Reshaping a minibinder against human Mucin-6

The starting design was a helical minibinder of 98 residues that lay across a patch of strands and loops on human Mucin-6 (MUC6). Its second helix made most of the contacts, with help from the third. All structures and binding effects described here were predicted by computation, not measured in a laboratory.

Target sequence: GHCSLEGGSFVTTFDARPYRFHGTCTYILLQSPQLPEDGALMAVYDKSGVSHSETSLVAVVYLSRQDKIVISQDEVVTNNGEAKWLPYKTRNITVFRQTSTHLQMATSFGLELVVQLRPIFQAYVTVGPQFRGQTRGLCGNFNGDTTDDFTTSMGIAEGTASLFVDSWRAGNCPAALERETDPCS

Starting binder: GSAEEIRKLVEDAKKELEEARRLFEEAKRLAEEGNLEEALRLLTEAIYELLEAIFELREAAYLAGDERLTEELERLAEELLKLMIEVMRLYVEIEREE

Folding the sequences together gives this model.
Amino acid sequence: GHCSLEGGSFVTTFDARPYRFHGTCTYILLQSPQLPEDGALMAVYDKSGVSHSETSLVAVVYLSRQDKIVISQDEVVTNNGEAKWLPYKTRNITVFRQTSTHLQMATSFGLELVVQLRPIFQAYVTVGPQFRGQTRGLCGNFNGDTTDDFTTSMGIAEGTASLFVDSWRAGNCPAALERETDPCS
Amino acid sequence: GSAEEIRKLVEDAKKELEEARRLFEEAKRLAEEGNLEEALRLLTEAIYELLEAIFELREAAYLAGDERLTEELERLAEELLKLMIEVMRLYVEIEREE
């Protein structure tokens, strides 16, 4: 299954449903019982500096009980707040530079993340077949049916991307107060 | 209906492809003149135009469902991909020189 987060705030789900949203928060991209240690993949969006889109992807975060790996558009990789030199390895995760413009996070549990750093910060999520029907978040539910890919965190299938995306906010992202103290969340 | 929406998406994608071509040619000219910073800016703008076009074709394919896309749509998708590869390649070349 493939999910993409491309420039212009475009998303394509594991079931190939395209949509676009504009938001300035951290969002749950992927949750699944197949991810160890209560793992989740998250995407951070902020205001863009370009006319083509109001917002853009600025970081991808893998969070579990053991790790909080952040890959940001400034090309810095951290784990639990500590900057890491690449290649970087934990028991189940390896982060390395795939090319001059791309980083890859490879895992032993069937999740692969490729991050394009330049010219535009983009992310590509691949999951193995064991994830089929067992995902939730912005990448959809991976059940082969695009009609329910906009399923909210409450389990309600929505017809619009905006309500669906808003339901997957990770943490509190009120526009004025949170932006002054935190670029997102 | 869906047929009209598909036609509009295709028309918009064609406009964006033509703008991306213009930006790519101008970026090449700027790079030859040594104006590398502006060349990279135009290449990035071309990428955004191409992404808009690609997503319009993805939306058209979604609206069409399991129907086979027309030969015109397939050719347009191939042209977009080809240009995206060329733009990305030039971007990396220029960036290595900076």

At one end, the binder's Thr44, Ile47, Met88, Tyr91 and Glu95 gathered around the target loop of Arg118, Pro119 and Ile120, while binder Tyr48 reached target Gly7, Val50, His52 and Ile120. In the middle, binder Leu51 and Phe55 covered the surface around target Glu6 and Phe10, flanked by salt bridges from binder Glu52 to target Arg20 and from binder Arg58 to target Glu6. At the far end, binder Tyr62 met target Arg17, Pro18 and Thr146. Each mutant carried swaps in the current lead, the best binder up to that point.

1. The first mutant changed arginine 41 to leucine and methionine 84 to isoleucine. Neither original residue had a lasting contact with the target. Introducing the pair left predicted affinity about where it was. The new side chains also stayed clear of the target, which probably explains the result, although binder Glu49 picked up a hydrogen bond to target His52. The starting design remained the current lead.

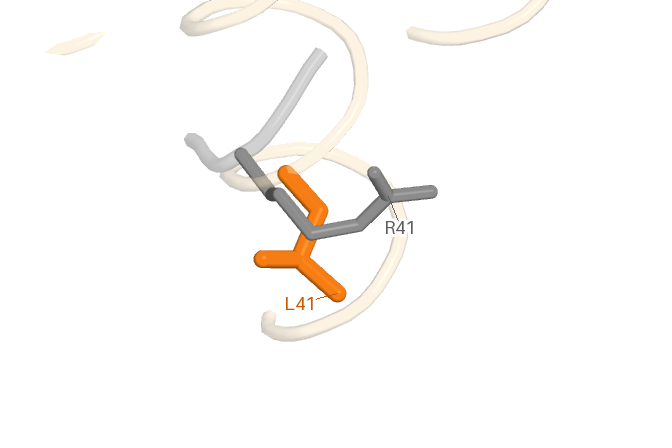
Arginine 41 to leucine, with the old side chain gray and the new one orange; target residues, blue in close-ups, are too distant to appear here. These views use one predicted model apiece and draw its polar contacts as dashes; the text goes by what most predictions agree on, which may be fewer bonds.

2. Next came leucine 42 to glutamate, phenylalanine 55 to tyrosine and methionine 84 to isoleucine. Only Phe55 had been in the interface, against target Glu6, Phe10, Val11 and Pro18. As modeled, the combination appeared to enhance binding. Tyr55 kept those contacts and added hydrogen bonds to target Ser4, Glu6 and Thr12. A hydroxyl reaching this polar rim is a plausible cause, though the swap was not tested alone. All three swaps passed into the new lead.

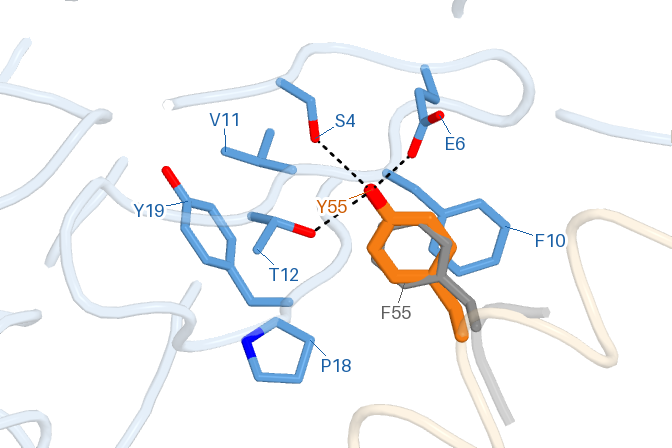
Phenylalanine 55 to tyrosine, among target Ser4, Glu6, Phe10, Thr12 and Pro18.

3. This mutant returned tyrosine 55 to phenylalanine, removing the hydrogen-bonding hydroxyl, and changed glutamate 59, which only grazed target Pro18, to leucine. Judged against the current lead, its predicted hold was neither firmer nor looser. Phe55 lay on target Phe10, Pro18 and Tyr19, and Leu59 settled against Pro18. The added nonpolar contact may have offset the lost hydrogen bonds. The swaps were not kept.

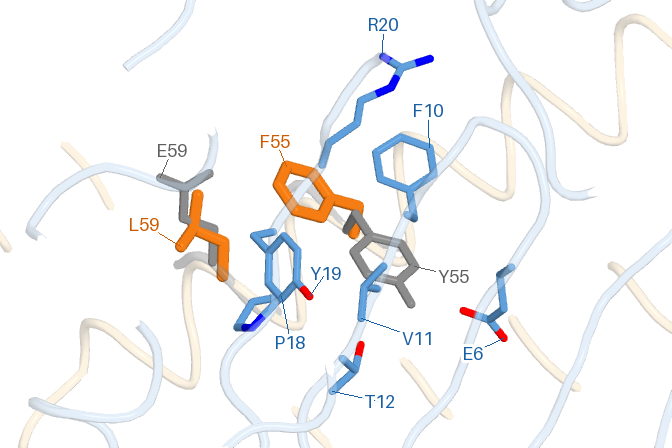
Tyrosine 55 to phenylalanine and glutamate 59 to leucine, near target Phe10, Pro18 and Tyr19.

4. The swaps here were glutamate 42 to leucine, away from the interface, tyrosine 55 to phenylalanine and arginine 58 to leucine. Arg58 had paired with target Glu6, hydrogen-bonded to Thr12 and rested on Pro18. Introducing them lowered predicted affinity sharply. Leu58 retained only the Pro18 contact, and Phe55 touched target Phe10 and Pro18. Stripping the target's Glu6 of both polar partners was probably costly. The lead stood.

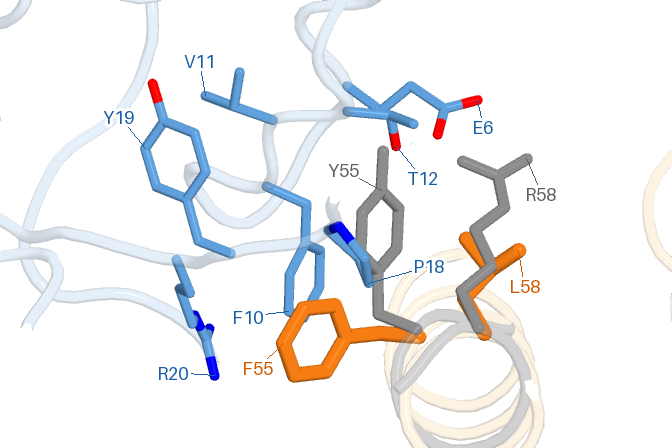
Tyrosine 55 to phenylalanine and arginine 58 to leucine, beside target Glu6, Phe10, Thr12 and Pro18.

5. Glutamate 42 to leucine and tyrosine 55 to phenylalanine were repeated, now with arginine 58 to methionine, again replacing the side chains bonded to target Glu6. In the model this appeared to impair binding, and the mutant was dropped. Met58 lay against target Thr12 and Pro18. The loss was smaller than with leucine, the only difference from the previous mutant, so flexible methionine perhaps fitted better while still supplying no charge.

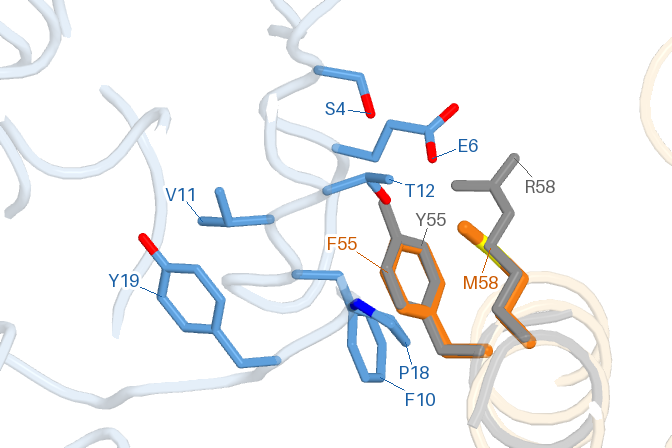
Tyrosine 55 to phenylalanine and arginine 58 to methionine, beside target Glu6, Phe10, Thr12 and Pro18.

6. This mutant combined tyrosine 55 to leucine, arginine 58 to asparagine and methionine 88 to phenylalanine. The first two had engaged target Glu6, Thr12 and Pro18, while Met88, on the third helix, had touched target Pro119 and Ile120. Against the current lead, the computed hold was far looser. No reliable placement emerged, so there were no new contacts to interpret. Losing the ring and the charge together is a reasonable suspect, but Phe88 may have contributed. None was carried forward.

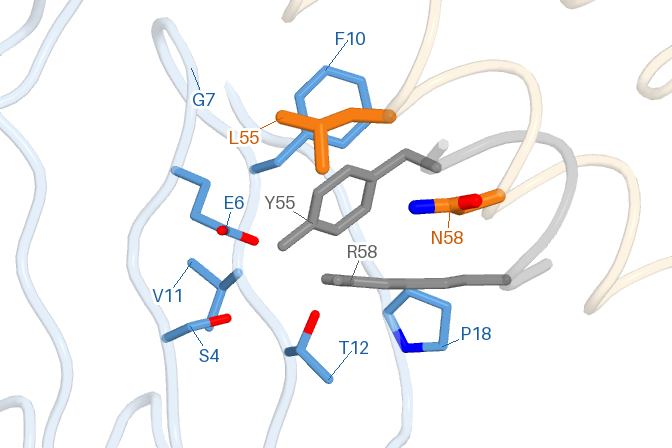
Tyrosine 55 to leucine and arginine 58 to asparagine, with target Glu6, Phe10, Thr12 and Pro18.

7. Leucine 40 to glutamate was paired with leucine 51 to tryptophan. Leu40 had been outside the interface, and Leu51 had sat over target Gly7. Introducing the two kept predicted affinity roughly level. Glycine leaves room for a large neighbor, and Trp51 spread over target Glu6, Gly7 and Gln122, hydrogen-bonding to the last. Binder Tyr55 meanwhile lost its bond to target Ser4, so gains and losses may have canceled. The lead was unchanged.

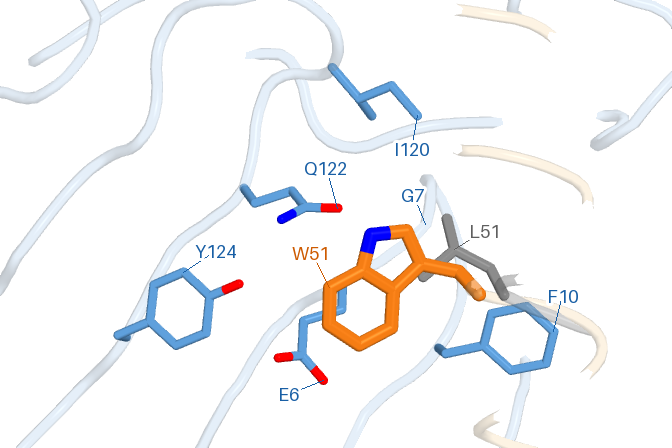
Leucine 51 to tryptophan, among target Glu6, Gly7, Phe10 and Gln122.

8. Four swaps came together: glycine 1 to aspartate, leucine 51 to tryptophan, tyrosine 55 to phenylalanine and glutamate 59 to leucine. Gly1 had been clear of the target, Leu51 on its Gly7, Tyr55 bonded to its polar rim and Glu59 just brushing its Pro18. Modeled together, they appeared to enhance binding. Trp51 made the same contacts as before and also reached target Phe10, while Phe55 lay on target Phe10, Pro18, Tyr19 and Arg20. Leu59 only skimmed Pro18. Since mutants 3 and 7 gained nothing, tryptophan may fit better beside phenylalanine than beside tyrosine, though no single swap can claim the credit. This became the current lead.

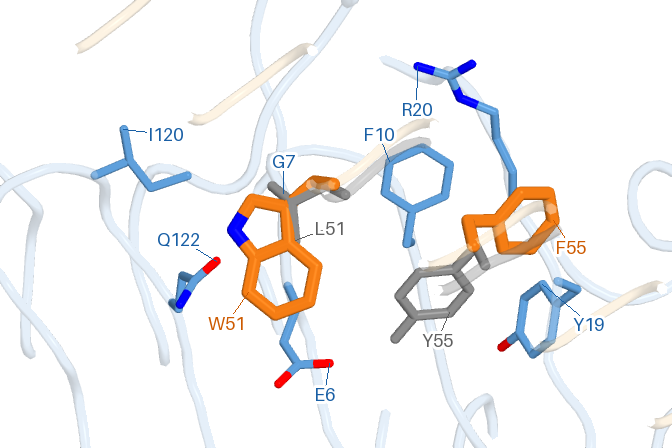
Tyrosine 55 to phenylalanine and leucine 51 to tryptophan, with target Gly7, Phe10, Tyr19, Arg20 and Gln122.

9. The next mutant changed glutamate 49 to tyrosine, phenylalanine 55 to glutamine and tyrosine 91 to glutamate. These had contacted, respectively, the target's His52, its patch around Phe10 and Pro18, and its Pro119. Compared with the current lead, the predicted hold was much looser. The binder shifted: Tyr49 bonded to the backbone of target Val50, Gln55 bonded to target Glu6 and touched Phe10, and Glu91 found no steady partner. The new hydrogen bonds apparently could not replace the lost aromatic packing. The swaps were discarded.

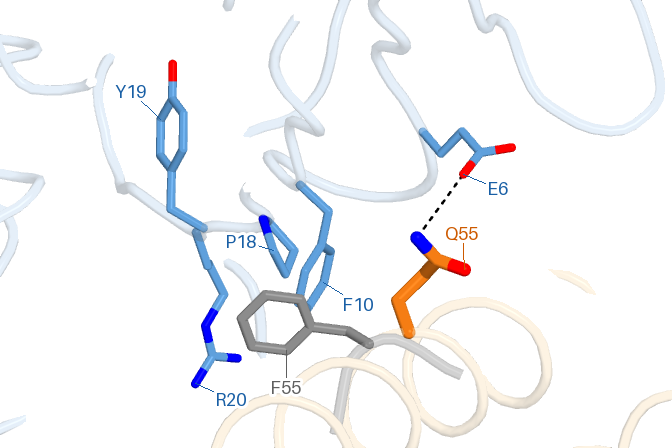
Phenylalanine 55 to glutamine, among target Glu6, Phe10, Pro18, Tyr19 and Arg20.

10. Here the swaps were leucine 40 to glutamate, isoleucine 47 to leucine and isoleucine 85 to glutamate. Only Ile47 had touched the target, at Pro119 and Ile120. Introducing them left computed affinity much the same. Leu47 held Pro119 alone, and small gains and losses elsewhere seemed to balance. The lead stayed.

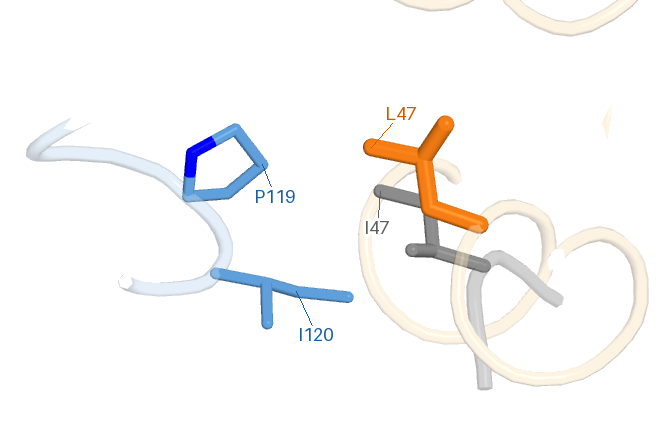
Isoleucine 47 to leucine, beside target Pro119 and Ile120.

11. Three charges on the first helix, none in steady contact with the target, were reversed: glutamate 5 to lysine, lysine 15 to glutamate and arginine 22 to glutamate. As modeled, this appeared to leave binding unaffected. The replacements found no partners either, consistent with a helix outside the interface, and were not retained.

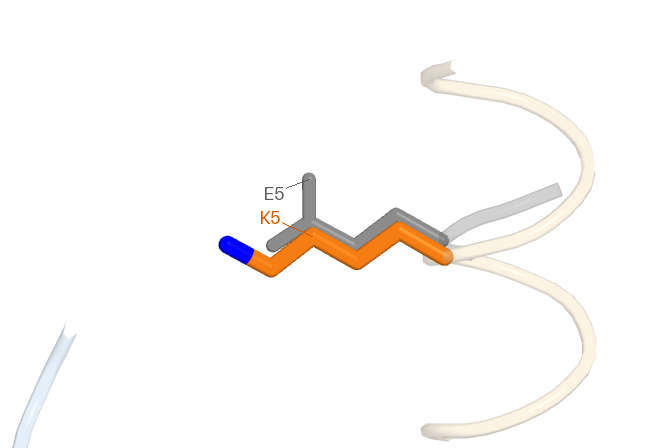
Glutamate 5 to lysine, with no target residue near enough to draw.

12. Arginine 22 to glutamate was then joined by threonine 70 to alanine, on the third helix. Neither residue had engaged the target. Beside the current lead, this mutant's predicted grip was no firmer and no looser. Both sites remained out of contact, presumably the reason, and the lead was kept.

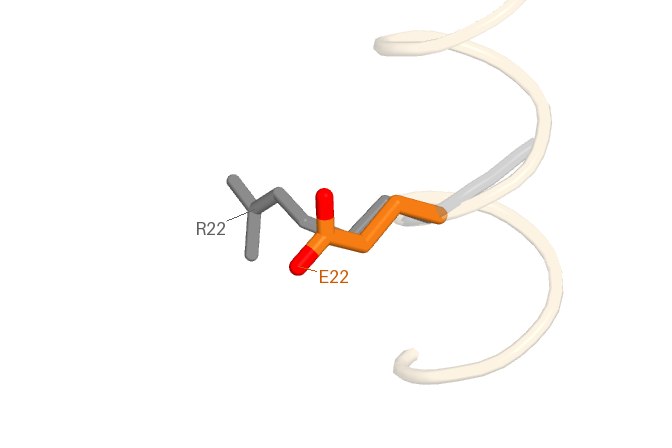
Arginine 22 to glutamate, with no target residue close enough to show.

13. Leucine 40 to glutamate and isoleucine 47 to leucine were tried as a pair, the former off the interface and the latter facing target Pro119 and Ile120. Introducing them preserved predicted affinity without raising it. Leu47 gave up Ile120 while binder Thr44 gained target Pro119, among other exchanges that seemed to even out. The pair was not adopted.

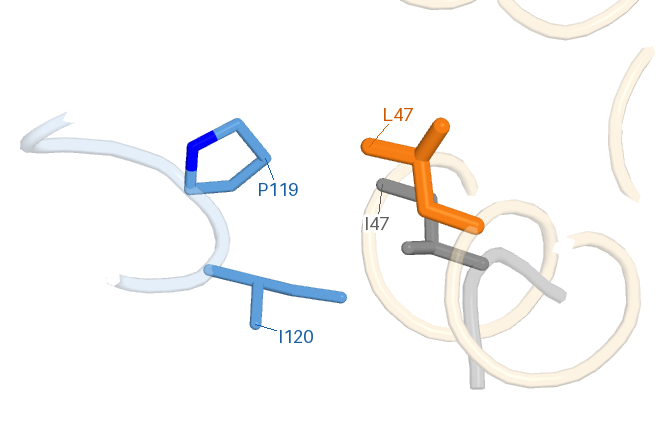
Isoleucine 47 to leucine, next to target Pro119 and Ile120.

14. This mutant combined leucine 40 to glutamate, isoleucine 47 to leucine, glutamate 56 to lysine and threonine 70 to alanine. Again only Ile47 had met the target, at Pro119 and Ile120. In the model, the set appeared to enhance binding, and all four were kept. Leu47 and binder Thr44 touched target Pro119, binder Met88 gained target Gln116, and binder Tyr91 gained target Arg118. Lys56 was the only swap not tried before, but it had no steady partner and was never isolated, so the contacts do not readily explain the gain.

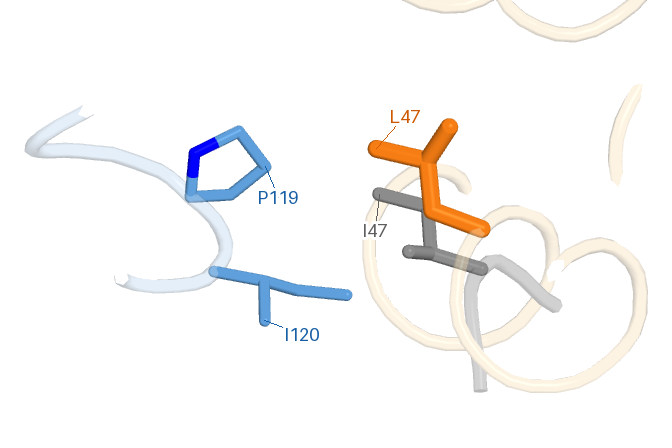
Isoleucine 47 to leucine, shown with target Pro119 and Ile120.

Mutant 14 was the best design overall, predicted to bind far better than the start. It carried Asp1, Glu40, Glu42, Leu47, Trp51, Lys56, Leu59, Ala70 and Ile84, with position 55 back at phenylalanine.

Final binder: DSAEEIRKLVEDAKKELEEARRLFEEAKRLAEEGNLEEAERELTEALYELWEAIFKLRLAAYLAGDERLAEELERLAEELLKLIIEVMRLYVEIEREE

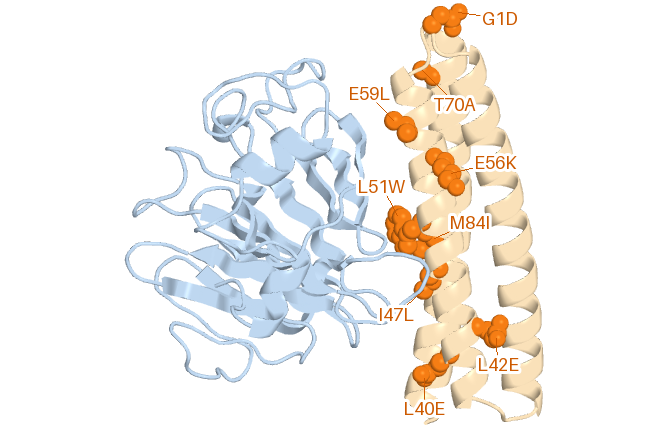
The final complex, with the target pale blue, the binder pale orange and side chains that differ from the start as orange spheres.

For this face of Mucin-6, the predictions favored a helix with an aromatic center: tryptophan at binder position 51, over target Gly7 and bonded to Gln122, together with phenylalanine at 55, on target Phe10 and Pro18. Tyrosine also served at 55 when 51 was leucine. Around that center, the best models kept binder Arg58 opposite target Glu6, binder Glu52 opposite target Arg20, and tyrosines at 48 and 62 against target His52 and Arg17. They covered target Pro119 with isoleucine or leucine at 47, methionine at 88 and tyrosine at 91. Charge reversals on the first helix mattered little. The changes to avoid, although seen only alongside other swaps, were an uncharged residue at 58 and a nonaromatic one at 55.